The target is the Wzt C-terminal domain-containing protein.

Target sequence: MRFECDVDVDFNGIVMFVYPKLADLFEGGVQPGQNVLRAFTTTDKGDEVLDKGVALPIMGVDDGTYRLRIFIDEAPCKERREVVFEDEYFYLNVVGGLYVADMAVLWDWEEFTGWTLLPVPTGMYRVSVAGVHLYNEVNDVDYGFDICLQTVSEPFHRTIEPRSDSRLIKIIR

Starting binder sequence: SRKNYTEEELDEIIESYLRRFGIESPEEVDEDFVEELKEALRNGRGEFAMLQMIANYLYIKRQQ

A model of the two together, with the target as the first chain:
């Protein structure tokens, strides 16, 4: 299964997250205006959200519009593609809705504002992210991310060991 | 409250995070920032925090 969408970045990153599961990490849910990003960067909730497969951050992304290409249990199309970086061994436990948004939605919470629903089936996934340059037939370049979701039969446990090298610096125009 | 890391463990972890942003060595960034990353690790901060700190540092540097 594969599909595409665009994502606008205005806050140095993209976040994919499972909702309402994300709200379940907070006592009484997430309140309007709450700084969820601060909770994830200053408390153990940042480890919990990753371990439970509730969020996946793609950080260090310049402002712009990016093509997001989603591949579920299939390899990405490599035609006219240059991989700039690759980051692996993420986990997503998709129950309810999987959304993608600019990282800013975590800074100033307003439910569903700026969120794009991804039609990813309910399931557990090992996830890889590749920053890509996509060339058309006349070598114009689009910037994007290839997100590969591989179905797993039980929760995927990430290792603490160093991951594969990546180069984020040149993903941006 | 604080985590017990050897200096070798801190160096290895920080190098791993920096490589995810195309930074080959801690010497490529400000020494004060490397110390900030070490302190965050000592205070038990994990991947989400480390990624955000490095991304923010690089964003600020690009504005200069």

Structures and outcomes alike come from computational assessment of the interface, not from experiment.

With tryptophan in place of the binder's Glu47, interaction with the target is predicted to be disfavoured. Glu47, on helix 3, rests against target Leu50 and forms a salt bridge with Arg158. The indole keeps Leu50 and reaches target Pro57, Phe90 and Glu161, but the added surface apparently fails to repay the lost charge pair. The starting sequence remains the working design.

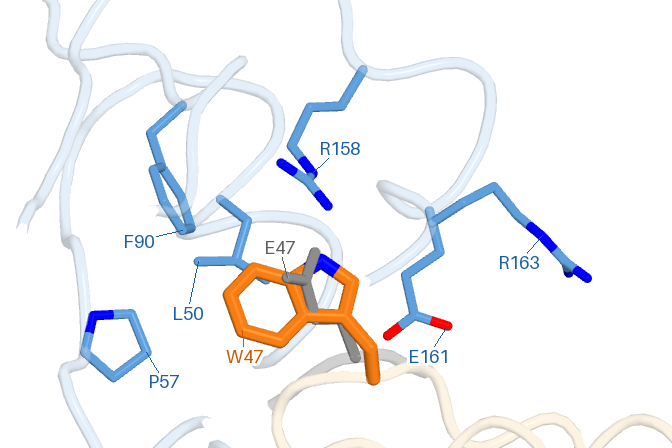
Tryptophan (orange) in place of Glu47 (gray), with target Leu50, Pro57, Phe90 and Arg158 in blue. Throughout, dashed lines are the polar contacts of just the one model drawn; a bond that most other predictions lack is treated as absent in the text.

Once isoleucine stands in place of Phe21 on helix 1, the binder is expected to grip more loosely than the working design. The ring lies against target Leu168, whereas isoleucine meets Met59 and Ile171. Both side chains are nonpolar, so shape or size probably makes the difference. Phe21 stays.

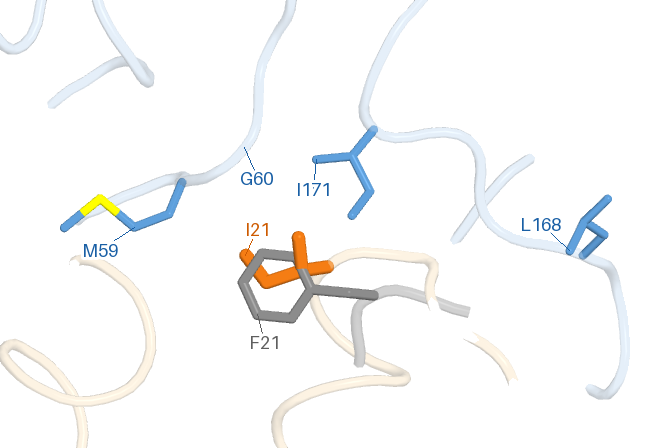
Isoleucine in place of Phe21, near target Met59, Leu168 and Ile171.

The next step evaluates glutamine in place of the binder's Arg20, which hurts predicted binding. Arginine pairs with target Asp87, though it also lies near the positive Arg158. Glutamine only grazes the target loop around Leu168. Losing the salt bridge seems to outweigh both the relief from repulsion and a new contact between binder Phe21 and target Ile169, and the change is dropped.

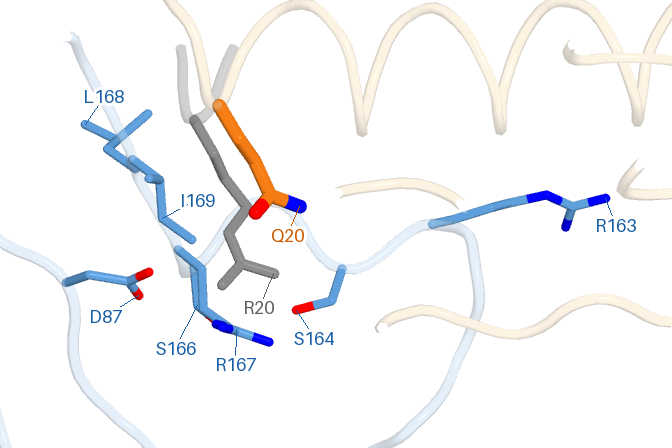
Glutamine in place of Arg20, with target Asp87, Arg167 and Leu168.

Put simply, lysine in place of Leu51 and phenylalanine in place of Tyr59 make the modelled binder stick more tightly. Both lie on helix 3. Lysine preserves the contact with target Met59 and adds a salt bridge to Asp87, despite approaching Arg158. Phenylalanine touches target Asn12 just as tyrosine does. The new charge pair is a plausible cause, but neither change is tested alone. Both enter the working design.

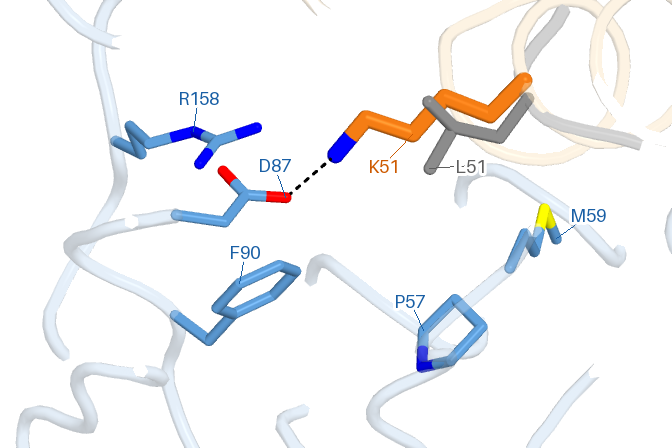
Lysine in place of Leu51, with target Met59, Asp87 and Arg158.

For threonine in place of Ser16, leucine in place of Phe48 and glutamate in place of Lys51, the prediction is far worse. The binder cannot be placed reliably, so only the old contacts offer clues. Ser16 hardly meets the target, but Phe48 fills a pocket lined by target Phe40, Val49, Leu50 and Pro57. Leucine may underfill it, and glutamate at 51 would face the like charge of target Asp87. None of the changes is kept.

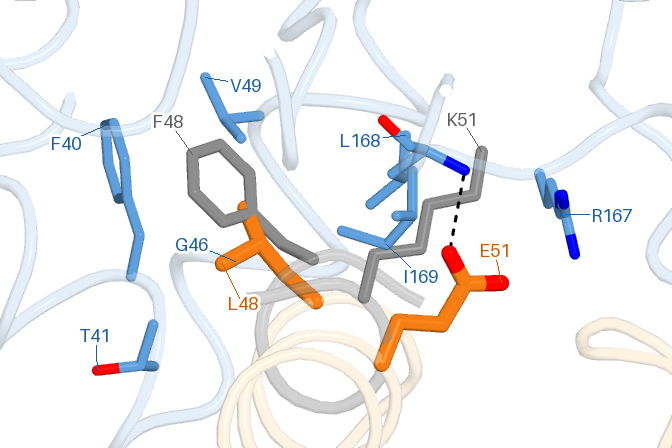
Leucine in place of Phe48 and glutamate in place of Lys51, with target Phe40, Val49 and Leu168.

With tyrosine in place of the binder's Glu47, the computed interaction is strongly disfavoured, and no dependable arrangement of the complex emerges. Like tryptophan, tyrosine removes the carboxylate that pairs with target Arg158. The two results suggest that charge matters more here than aromatic surface, and Glu47 remains.

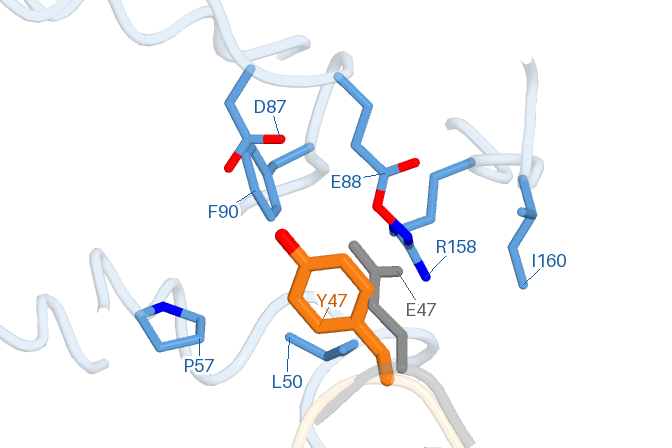
Tyrosine in place of Glu47, with target Leu50, Asp87 and Arg158.

Given tryptophan in place of Arg19 and tyrosine in place of Ala55, the binder is predicted to hold far more loosely. Position 19 only skims the target with either residue. Ala55 sits against target Met59 and hydrogen bonds through its backbone to Asn12. Tyrosine gives up both interactions and simply leans on Asn12. Although binder Gln52 gains a hydrogen bond to that asparagine, Phe48 loses target Leu50. The large ring may disturb the seating of helix 3, and the pair is set aside.

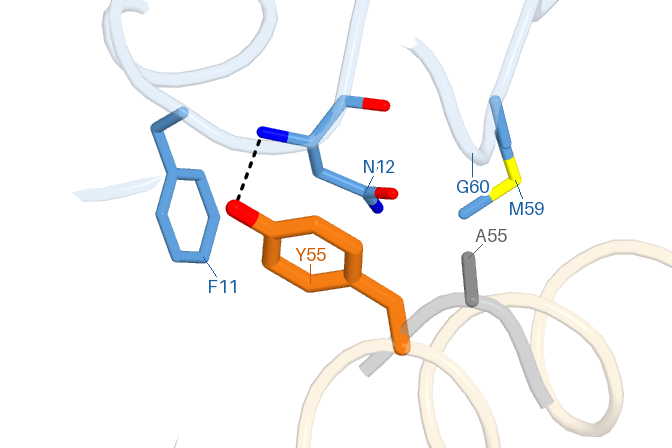
Tyrosine in place of Ala55, with target Asn12 and Met59.

Binding is next evaluated for glutamate in place of Arg20, arginine in place of Phe48 and leucine in place of Phe59, which together hurt it badly in the model. The binder finds no well-defined position. Glutamate would turn an attraction to target Asp87 into repulsion, arginine would bring charge into the nonpolar pocket, and leucine would remove the ring beside target Asn12. Any of these could contribute, and all are discarded.

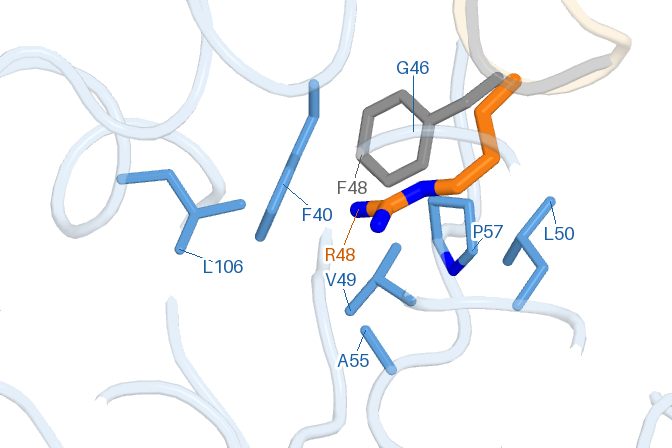
Arginine in place of Phe48, laid onto the earlier design's pose among target Phe40, Val49, Leu50 and Pro57.

In short, methionine in place of Arg20, glutamate in place of Asn56 and lysine in place of Arg62 are expected to make the binder stick more tightly. Methionine gives up the bridge to target Asp87, escapes Arg158 and settles against Pro162 and Arg163. Binder Ser16 and Tyr17 also close onto that proline. Such nonpolar contact may supply the compensation that glutamine lacks. Glu56 makes only glancing contact, while Lys62 keeps a salt bridge to target Asp62 without arginine's closeness to target Lys170. Credit cannot be divided, and all three changes are carried forward.

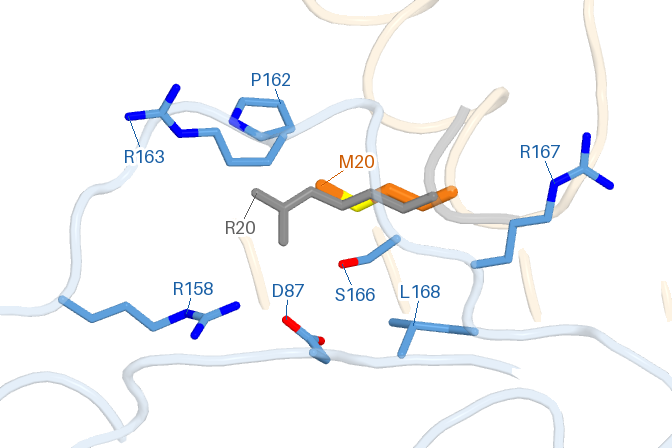
Methionine in place of Arg20, with target Asp87, Pro162 and Arg163.

For phenylalanine in place of Met20 and lysine in place of Ala49, the computed verdict is far worse, and the binder's placement becomes uncertain. Ala49 lies against target Thr41, where a long charged chain may not fit. A rigid ring may also follow target Pro162 and Arg163 less readily than flexible methionine. The working design is unchanged.

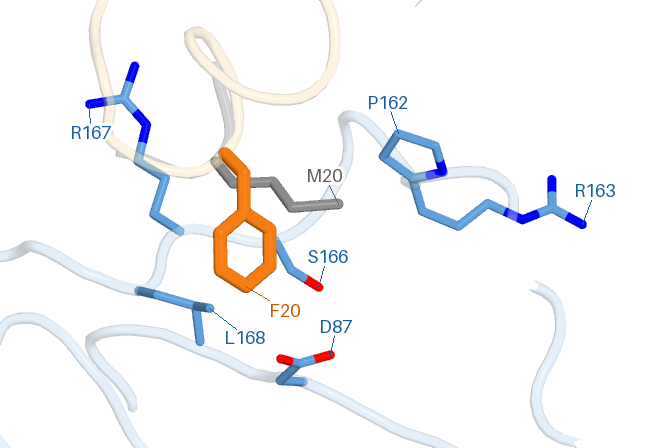
Phenylalanine in place of Met20, laid onto the earlier design's pose beside target Pro162 and Arg163.

In the variant with serine in place of Glu27, leucine in place of Lys51 and tyrosine in place of Phe59, interaction is predicted to be heavily disfavoured. Binder position 27 lies in a loop with no lasting target contact, and the other two changes restore starting residues. Leucine touches target Met59 and Ile169 but cannot pair with Asp87, tyrosine still meets Asn12, and binder Met20 loses its hold on target Pro162 and Arg163. This supports the value of Lys51 and Phe59 as a pair, and the variant is rejected.

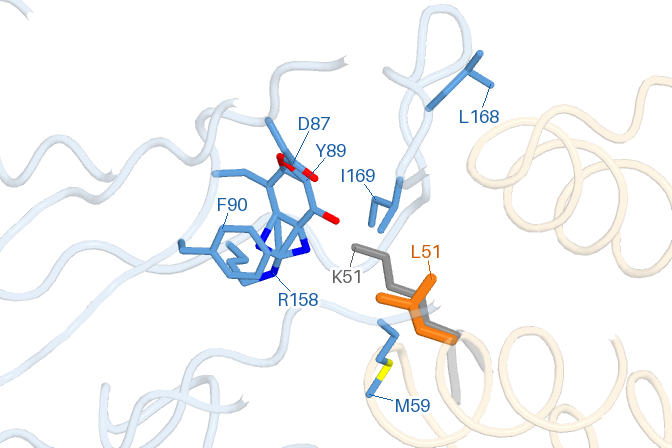
Leucine in place of Lys51, with target Met59, Asp87 and Ile169.

Once it carries asparagine in place of Arg45 and tyrosine in place of Ala55, the binder is expected to grip much more loosely, with no trustworthy bound structure. Arg45, in the loop before helix 3, hydrogen bonds to the backbone of target Thr42 and pairs with Asp44. Short, neutral asparagine is unlikely to replace these links. Tyrosine at 55 again accompanies a large loss, though again not in isolation. Neither change is retained.

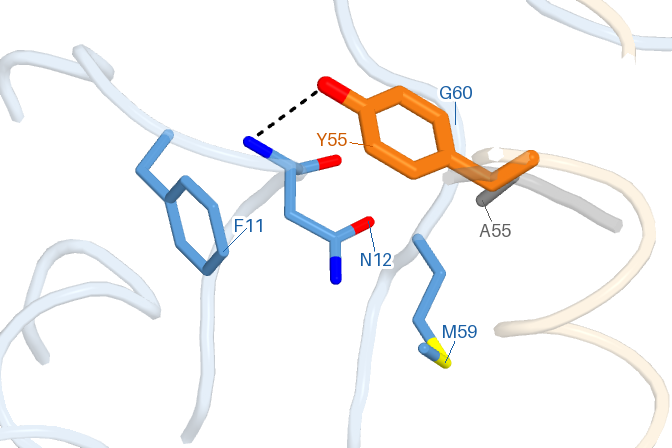
Tyrosine in place of Ala55, beside target Phe11, Asn12, Met59 and Gly60.

Another step evaluates phenylalanine in place of Ser16 and leucine in place of Tyr17, which greatly harm predicted binding. Both original binder residues touch target Pro162, and enlarging one while shrinking the other may spoil that fit. The modelled complex is too uncertain to confirm this, and the changes are dropped.

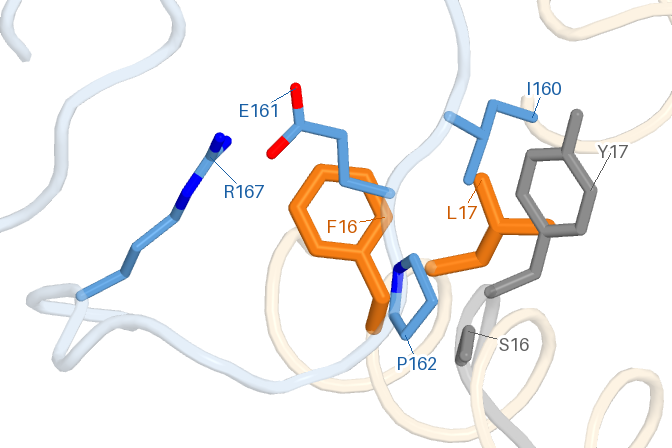
Phenylalanine in place of Ser16 and leucine in place of Tyr17, near target Ile160, Glu161 and Pro162.

Put simply, asparagine in place of Met20, leucine in place of Lys51 and methionine in place of Gln52 make the modelled binder stick less tightly. The binder shifts, and Asn20 trades contact with target Pro162 and Arg163 for a hydrogen bond to the backbone of Arg167. Leu51 forfeits the bridge to target Asp87, Met52 exchanges target Met59 for Phe40, and binder Glu47 leaves target Leu50. The gains apparently fall short of the losses, so the working design stands.

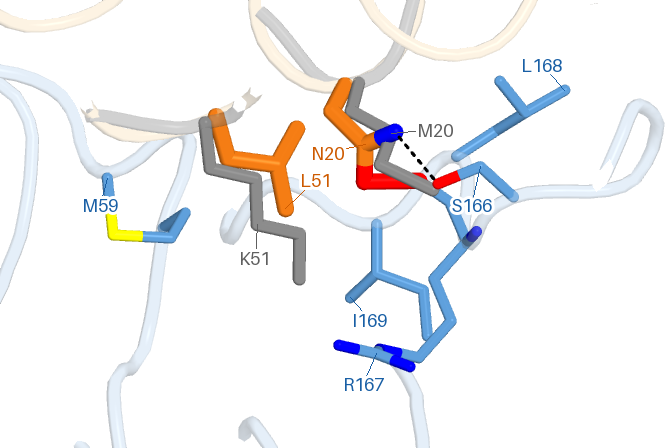
Asparagine in place of Met20 and leucine in place of Lys51, with the old binder laid onto the new pose near target Met59 and Arg167.

For glycine in place of the binder's Gln52, the prediction is better. Glutamine presses against target Leu37, Thr41 and Met59, which glycine scarcely reaches. The binder shifts: Ser16 and Met20 release target Pro162, Ile13 meets target Arg163, and Phe21 gains target Asn12 and Gly60. Glycine usually costs a helix some stability, but removing this side chain may let the whole binder seat more favourably. The change joins the working design.

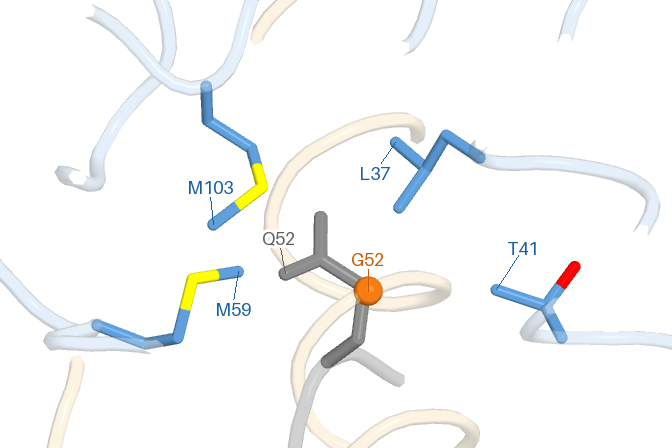
Glycine in place of Gln52, with target Leu37, Thr41 and Met59.

With glutamine in place of the binder's Lys62, the predicted interaction is essentially unaffected. In the shifted complex, lysine pairs with target Asp10 and Asp63 and hydrogen bonds to the Asp10 backbone. Glutamine merely brushes target Asn12 and Asp63. The contacts do not explain why this costs so little. Lysine is kept.

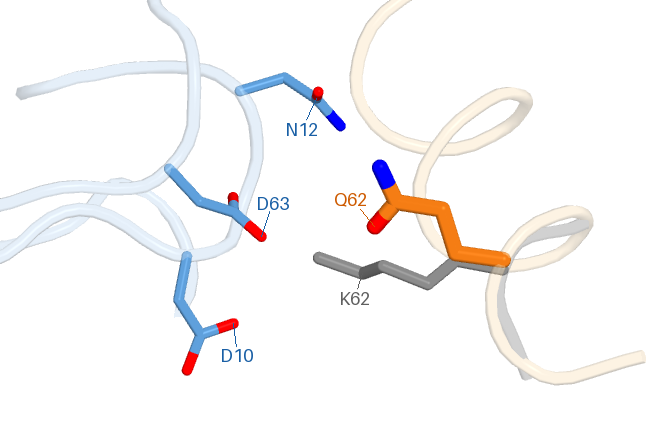
Glutamine in place of Lys62, with target Asp10, Asn12 and Asp63.

Once arginine stands in place of Lys62, the binder is expected to grip about as tightly as the working design. Arginine keeps the bond to the backbone of target Asp10 and the salt bridge to Asp63, losing only the charge pair with Asp10. The position appears tolerant, perhaps because water competes for these polar groups, and lysine again stays.

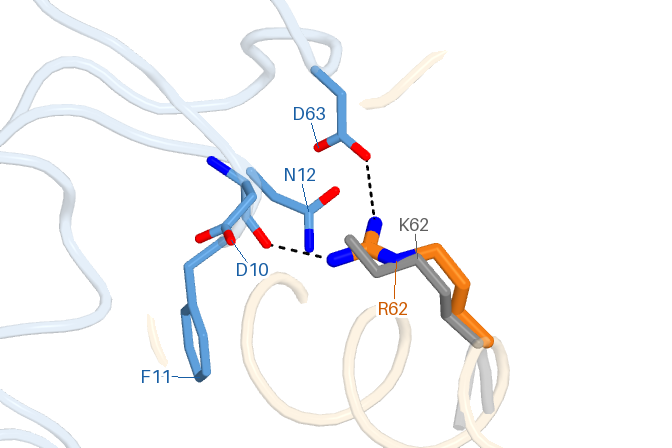
Arginine in place of Lys62, with target Asp10, Phe11 and Asp63.

The best design overall carries Met20, Lys51, Gly52, Glu56, Phe59 and Lys62. It is predicted to bind far better than the starting binder, and its interface is modelled with confidence.

Final binder sequence: SRKNYTEEELDEIIESYLRMFGIESPEEVDEDFVEELKEALRNGRGEFAMKGMIAEYLFIKKQQ

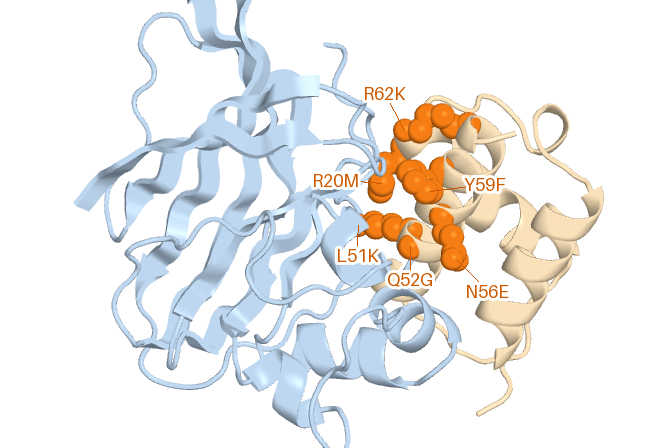
The whole final complex, with the target pale blue, the binder pale orange and the side chains that differ from the start as orange spheres.

Against this target, the predictions favour a binder anchored by helix 3, with Phe48 in the nonpolar pocket formed by target Phe40, Val49, Leu50, Pro57 and Met103. Complementary charges flank that ring: binder Glu47 for target Arg158, and binder Arg45 for target Asp44. Small side chains are favoured at binder positions 49, 52 and 55, although only glycine at 52 is tested alone. Lys51 and Phe59 are favoured together. In the final complex, the lysine rests on target Met59 without its earlier salt bridge, while Phe59 and Glu56 meet target Phe11 and Trp107, and the glutamate pairs with target Arg38.

On helix 1, the predictions prefer nonpolar Met20 and aromatic Phe21 near target Met59, with binder Glu9, Glu12 and Ile13 engaging target Arg163. Binder position 62 accepts lysine, arginine or glutamine. The predictions argue against aromatic residues at 47 and isoleucine at 21. With less certainty, because the evidence comes from combined changes, they also argue against replacing Phe48 or Arg45, altering Ser16 and Tyr17 together, removing the positive charge at 51, or adding bulk at 49 or 55.